# Mutations at the interface of a minibinder and a GYD domain-containing protein

The starting design was a 76-residue minibinder set against a GYD domain-containing protein from Pseudomonadota. All structures and outcomes were computed, and none was confirmed by experiment.

Target sequence: MALETYLVQVAFTAEAMAGLVKHPENRLSSMIPIVEKMGGKFIGSWISFGEYDSIAVIEMPDHVHIKAFSMAAMAGGGLRHFHITPMISFEKGVEAMKLAGSLAYQAPQED

Starting design: GPEEELEEVLEVLKEVAEFFGKFYEDEIEEIVEKAAEEAGGKLSEEEKEEIRRRKREELKERNEAALKAARPLLSS

Modelled complex:
């Protein structure tokens, strides 16, 4: 069964980040088996710059699974934002481009 | 069946909440530290523990509410 791919961006509360600065650790290894238990796959994660503190790329069975994951994460605490961007492969993007081209307005010819 | 699959997903969602709850524990300690500073060092260990207990209870209630709300969406 094909998995869907998501870019996940999270921002910690100031207090949670202060705690991480006092006791630095990578807690991420514990999330890998949890994502797998949901039928997903953990692709990777990174510390990010700007508005969000961390990003991850994960695969999940569908939109309901990733949304439920985000709801549980927000309820668990320490986060002020959890943003989900569904993504498609470039190959599927090409399919979308071809569909858009078949619908495009064709300008009148000057000849 | 469908009910067993639902309970499995709900159990995993509890694990997700517990994972992020560790970040909330860090937040609780910052809240306690700030409260002690605002009290000028007059916050007893018993008062600090009451703050922790209250915050953990709020977290438990929030997690339970989220799981209760999620159940009908996952079962349909």

Helix 1 of the binder made most of the interface. Its Val12, Leu13, Val16, Phe19, Phe20 and Phe23 covered a largely nonpolar surface that included target Phe12, Leu20, Met31, Met38, Phe69 and Ala72. Acidic binder residues paired with target Lys22, Arg27 and Lys37, while helix 2 hydrogen-bonded to the backbone of target Ala75 and Gly76.

Each step was made on the template, the best design at that point, and compared with it. Residues belong to the binder unless marked as the target's.

Step 1. E15L, G21I and E33F were introduced together. Glu15 and Glu33 had formed salt bridges with target Lys37 and Lys22, respectively, and Gly21 had grazed target Gly76. After these mutations, predicted affinity was lower, and the template was kept. The variant could not be placed reliably. Removing the salt bridges was a plausible cause, although no mutation was isolated.

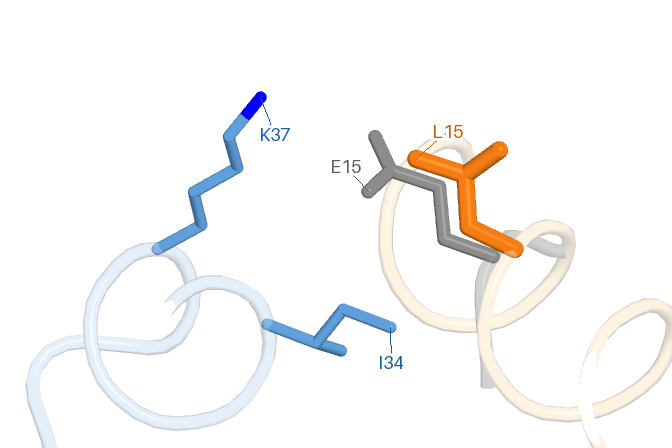
E15L near target Ile34 and Lys37, with the old side chain in gray, the new one in orange and target residues in blue. The close-ups each come from a single predicted structure, whose polar contacts are dashed; the discussion ignores those that don't recur across predictions.

Step 2. A17K, E27D and R62K were combined. Ala17 had lightly touched target Ala72 and Gly76, Glu27 had hydrogen-bonded to target Thr13 beside target Glu15, and Arg62 had bonded to the backbone of target Ala75. The mutations left a weaker predicted binder and were dropped. No dependable binding geometry emerged, so contacts could not explain the loss.

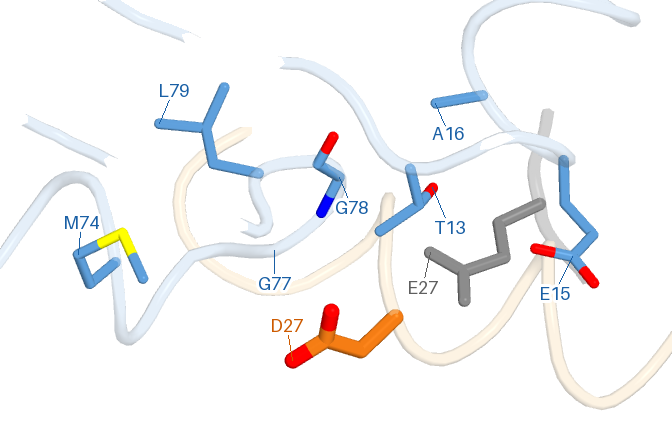
E27D, with the variant laid onto the earlier design's pose, near target Thr13, Glu15 and Ala16.

Step 3. E27A removed the glutamate that had hydrogen-bonded to target Thr13 and lain against the like-charged target Glu15. The variant was predicted to bind more strongly and became the template. Ala27 rested on target Glu15 and Ala16, and Glu30 gained packing against target Lys22. Relief of charge repulsion probably outweighed the lost hydrogen bond.

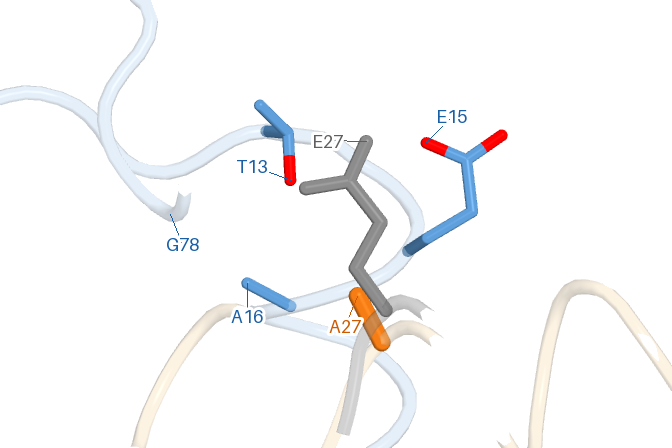
E27A beside target Thr13, Glu15, Ala16 and Gly78.

Step 4. F23T put a small polar residue in place of the ring that had contacted target Phe12, Leu20 and Arg27. Predicted binding deteriorated sharply, and the template stood. The variant had no reliable placement on the target. Threonine was presumably too short and too polar to cover the surface that the ring had spanned.

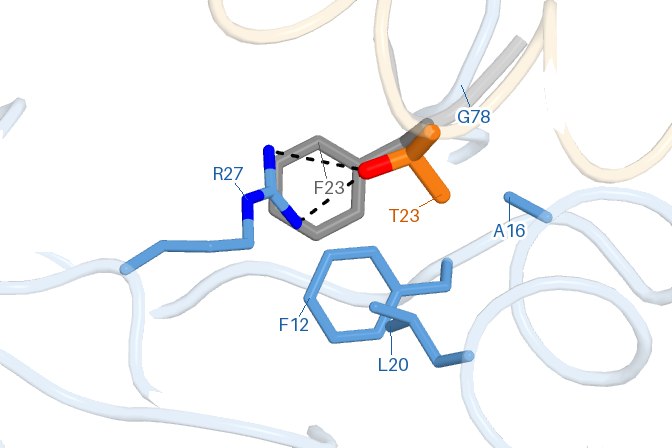
F23T among target Phe12, Leu20 and Arg27.

Step 5. G21Q added a flexible polar side chain where glycine had only brushed target Gly76. The modelled complex was about as stable as before, and the mutation was not retained. Gln21 also made only marginal contact with target Gly76, which suggested that it added little to the interface.

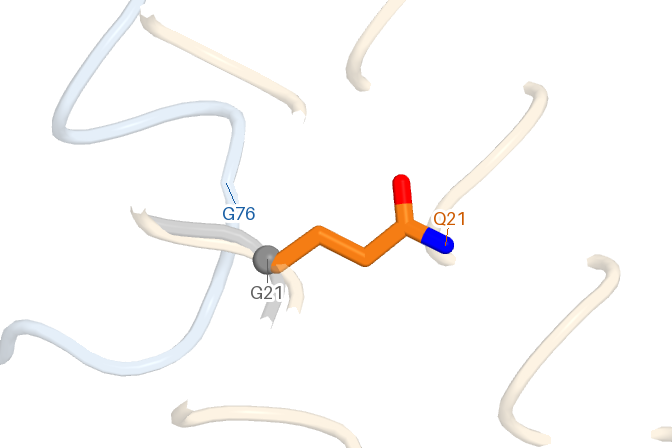
G21Q next to target Gly76.

Step 6. G21Y placed an aromatic ring at the same glycine, on the fringe of target Gly76. Predicted affinity was higher, and the variant became the template. Tyr21 packed against target Gly76, Leu59 shifted from that residue to target Gly77, and Asn63 gained a hydrogen bond to the backbone of target Ala75. Glycine leaves its backbone exposed, and a flat ring probably covered this part of the target better than glutamine had.

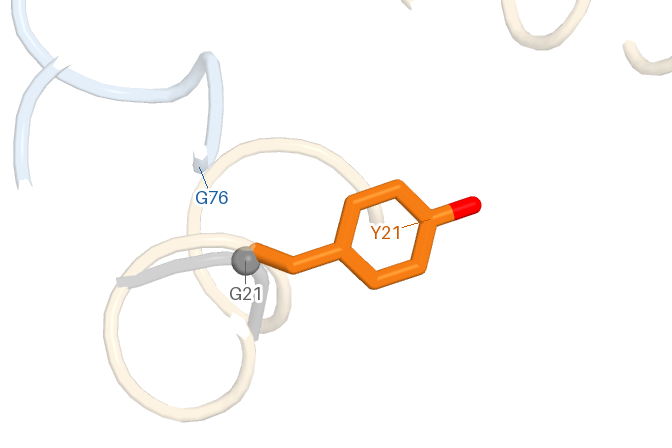
G21Y next to target Gly76.

Step 7. I31H exchanged an isoleucine that had leaned on target Glu15 for histidine. This left a much weaker predicted binder, and Ile31 was kept. His31 still lay against target Glu15, so the contacts did not account for the loss.

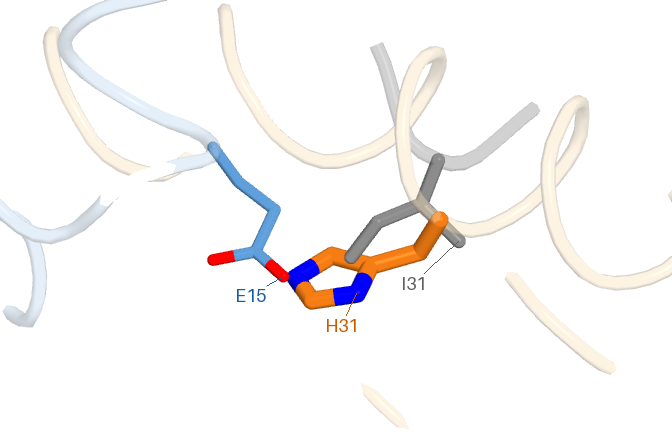
I31H beside target Glu15.

Step 8. E15I was paired with R62G. Glu15 had touched target Ile34 and formed a salt bridge with target Lys37, whereas Arg62 had no persistent target contact in this template. The variant was predicted to bind far less strongly and was set aside. Ile15 still met target Ile34, but the salt bridge was gone and Tyr21 lost its packing on target Gly76. Both the missing charge pair and a helix-loosening glycine could have contributed.

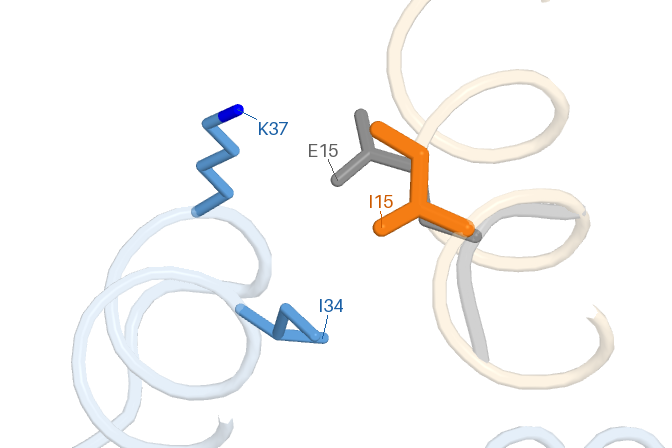
E15I near target Ile34 and Lys37.

Step 9. L13V, F23V and L59F were made together. Leu13 had contacted target Met38, Ala68 and Ala72; Phe23 had covered target Phe12, Leu20 and Arg27; and Leu59 had met target Gly77. Computed binding deteriorated, and the template was unchanged. Val13 scarcely reached its former partners, Val23 kept only target Phe12, and Phe59 lay on target Ala75 and Gly76, where Tyr21 lost its packing. The valines probably underfilled their sites, although the effects were not separated.

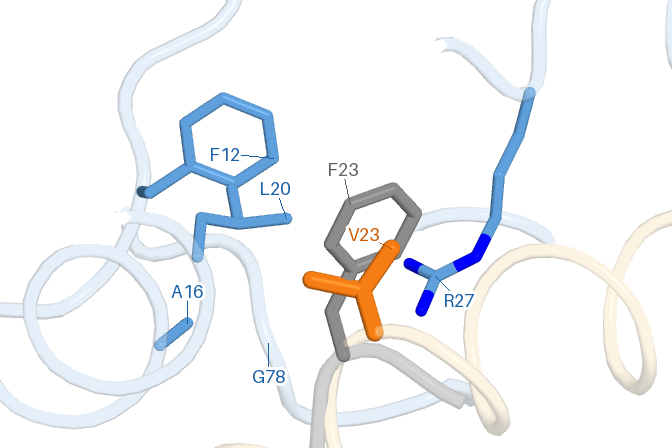
F23V among target Phe12, Leu20 and Arg27.

Step 10. Y24L and A27M altered the tyrosine that had rested on target Gly77 and the alanine that had met target Glu15 and Ala16. The pair greatly destabilized the modelled complex and was discarded. No trustworthy pose was obtained. Loss of the ring, crowding by methionine, or both may have been responsible.

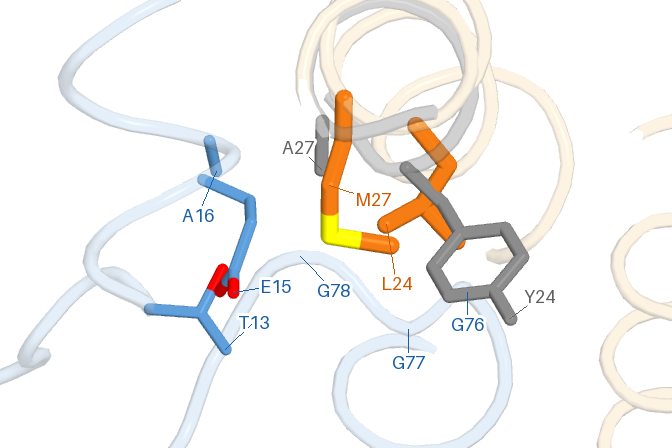
A27M and Y24L near target Glu15, Ala16 and Gly77.

Step 11. F23E substituted a carboxylate for the ring lying against target Phe12, Leu20 and Arg27. Predicted affinity was far lower, and Phe23 stayed. The variant could not be positioned with confidence. Glutamate could in principle pair with target Arg27, but as with threonine and valine, the site appeared to need a larger nonpolar surface.

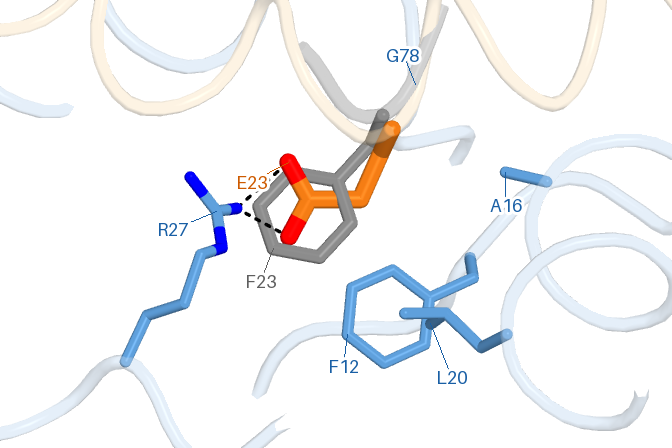
F23E among target Phe12, Leu20 and Arg27.

Step 12. F20K put lysine where phenylalanine had packed against target Met31, Ala73 and Leu79. The mutation left a far weaker predicted binder and was rejected. No reliable binding arrangement was found. These target side chains are all nonpolar, so a charge among them would probably have lost its water without gaining a partner.

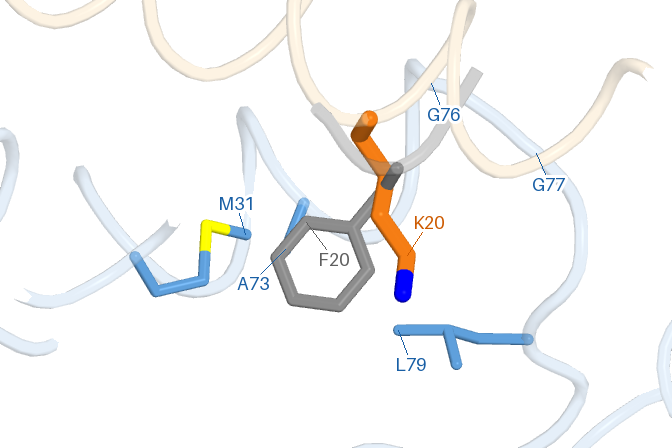
F20K among target Met31, Ala73 and Leu79.

Step 13. L13A shortened the leucine that had contacted target Met38, Ala68 and Ala72. The variant was expected to bind much less strongly than the template, which was retained. Ala13 only grazed target Ala72, and Glu30 lost its contact with target Glu15. In line with the valine in step 9, leucine's reach seemed necessary to fill this patch.

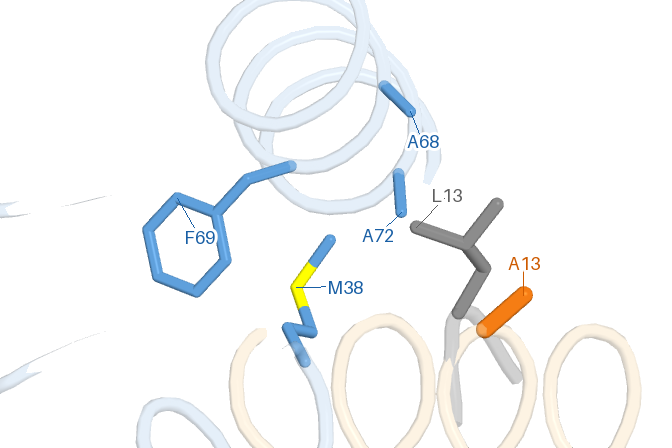
L13A facing target Met38, Ala68, Phe69 and Ala72.

Step 14. Y24T replaced the ring that had lain on target Gly77 with threonine. Predicted binding deteriorated greatly, and Tyr24 was kept. Thr24 hydrogen-bonded to the backbone of target Gly76 and Gly78. Helix 2 gained contacts through Ala66, Leu73 and Leu74 but lost the Leu59 packing and the Asn63 hydrogen bond. The new interactions apparently could not replace aromatic cover of the target's glycines, a reading consistent with step 10.

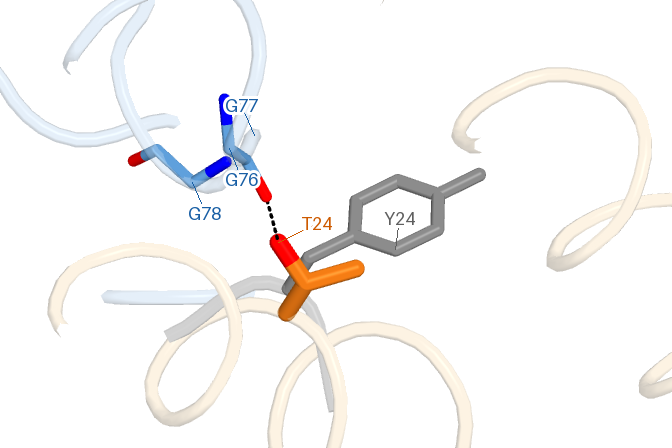
Y24T beside target Gly76, Gly77 and Gly78.

Step 15. E30A was combined with N63Q. Glu30 had contacted target Glu15, Ala18 and Gly19 and formed a salt bridge with target Lys22, while Asn63 had bonded to the backbone of target Ala75. The mutations destabilized the modelled complex and were not adopted. Ala30 reached only target Glu15, Gln63 touched target Ala75 without the hydrogen bond, and Tyr21 no longer packed on target Gly76. Losses at either position could have explained the result.

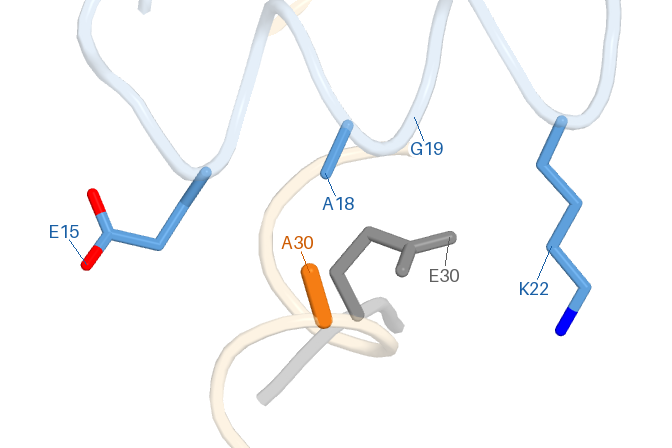
E30A near target Glu15, Ala18, Gly19 and Lys22.

Step 16. E15K reversed the charge of the glutamate that had touched target Ile34 and paired with target Lys37. Computed affinity was much lower, and the template stood. Lys15 kept the contact with target Ile34 but not the salt bridge, and Asn63 disengaged from target Ala75. Together with the leucine and isoleucine variants, this suggested that a negative charge mattered opposite target Lys37.

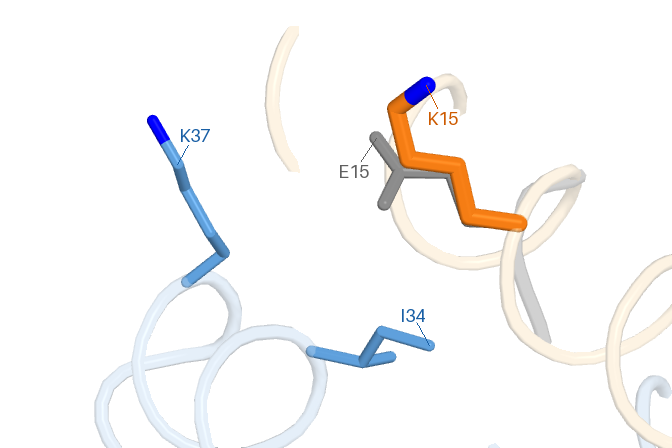
E15K near target Ile34 and Lys37.

Step 17. D26L exchanged an aspartate that had formed a salt bridge with target Arg27 for leucine. This left a stronger predicted binder, which became the template. Leu26 packed against target Gly19, Leu20 and His23, and Phe19 gained contact with target Ile34. Burying nonpolar surface was probably worth more here than the charge pair.

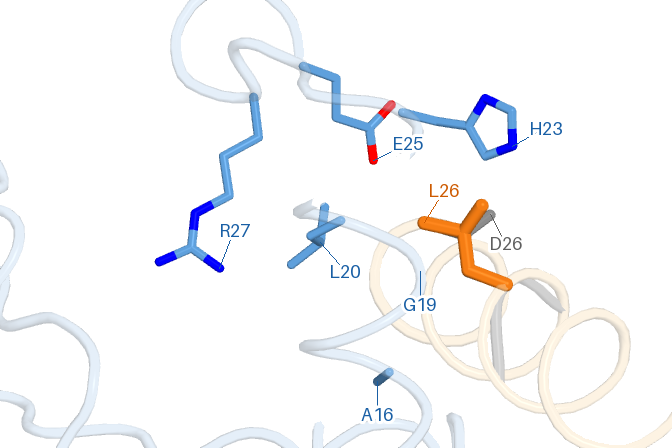
D26L among target Gly19, Leu20, His23 and Arg27.

Step 18. V12A and F23Y were introduced together. Val12 had contacted target Lys37 and Met38, and Phe23 had covered target Phe12, Leu20 and Arg27. The variant was predicted to bind more strongly, and both mutations were carried forward. Tyr23 preserved the ring's contacts and added a hydrogen bond to target Arg27. Ala12 still touched target Lys37, now joined in that packing by Glu8 and Glu15, while Val9 took up target Met38. The added hydroxyl or a closer fit around alanine may have helped, but neither was tested alone.

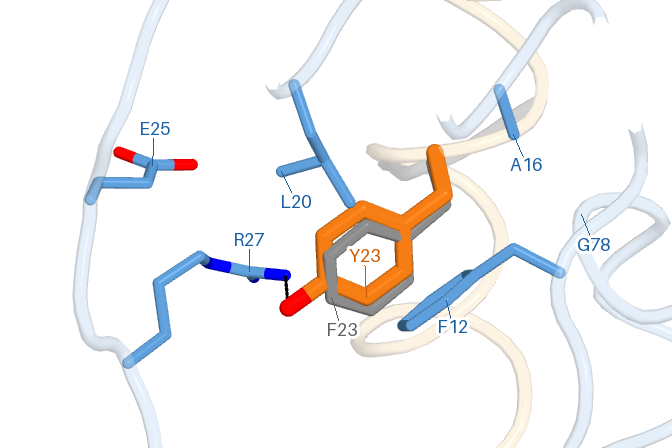
F23Y among target Phe12, Leu20 and Arg27.

Step 19. E30V, L59A and A70I were combined. Glu30 had paired with target Lys22 and touched target Glu15, Ala18 and Gly19; Leu59 had met target Gly77; and Ala70 had made no lasting contact. Predicted binding improved, and the variant became the template. Val30 lay on target Glu15 and Ala18, Ala59 grazed target Ala75, and Ile70 packed against target Ala68, Met71 and Ala72. Arg62 bonded to the backbone of target Ala75 in place of Asn63, and Tyr23 lost its hydrogen bond. The new nonpolar contact on helix 2 was a plausible contributor, although no mutation could be credited separately.

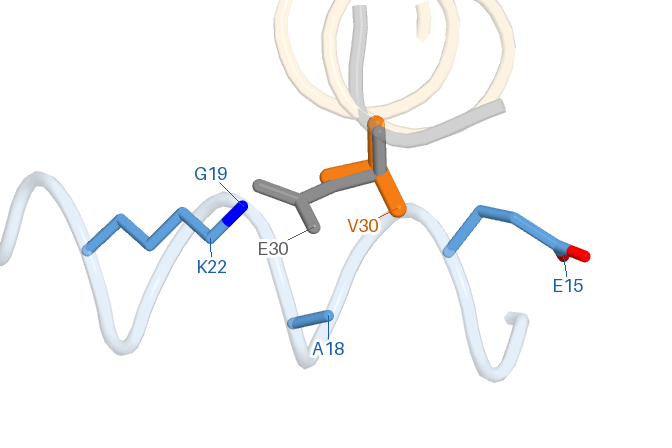
E30V near target Glu15, Ala18, Gly19 and Lys22.

The design from step 19 was the best overall. It carried V12A, G21Y, F23Y, D26L, E27A, E30V, L59A and A70I, had a confidently modelled interface, and was predicted to bind far more strongly than the starting design.

Final design: GPEEELEEVLEALKEVAEFFYKYYELAIEVIVEKAAEEAGGKLSEEEKEEIRRRKREEAKERNEAALKAIRPLLSS

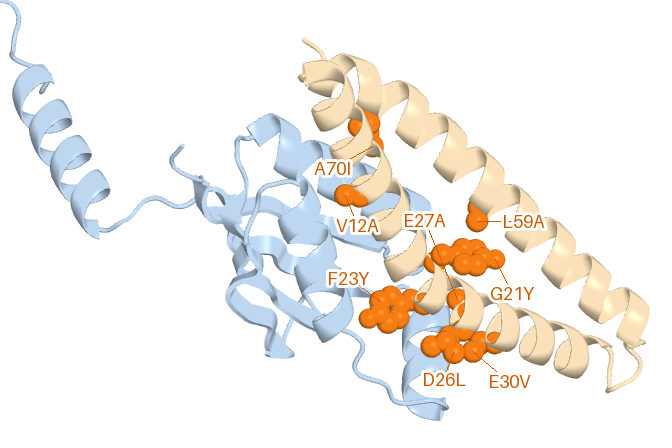
The whole final complex, with the target in pale blue, the binder in pale orange and side chains that differ from the start as orange spheres.

For this target, the predictions favored a helix with a long hydrophobic face. Leu13 reached target Met38, Ala68 and Ala72, and Phe20 lay among target Met31, Ala73 and Leu79, supported by Val16 and Phe19, which were never mutated. Aromatic rings were preferred at position 23, against target Phe12 and Leu20, and at position 24, over target Gly77. Tyrosine also helped at position 21, although its contact did not persist in the final model.

Around this core, the predictions favored glutamate at position 15 opposite target Lys37, leucine at 26, a small neutral residue at 27, and isoleucine over histidine at 31. On helix 2, Arg62 and Asn63 bonded to the target backbone, and Ile70 extended the nonpolar contact as part of a favorable combination. Salt bridges differed in value: those from positions 26 and 30 were given up in improved designs, whereas every variant lacking Glu15 had weaker predicted binding. The predictions argued against shortening Leu13, removing the rings at 23 or 24, putting charge at 20 or 23, and placing like charges beside target Glu15 or Lys37.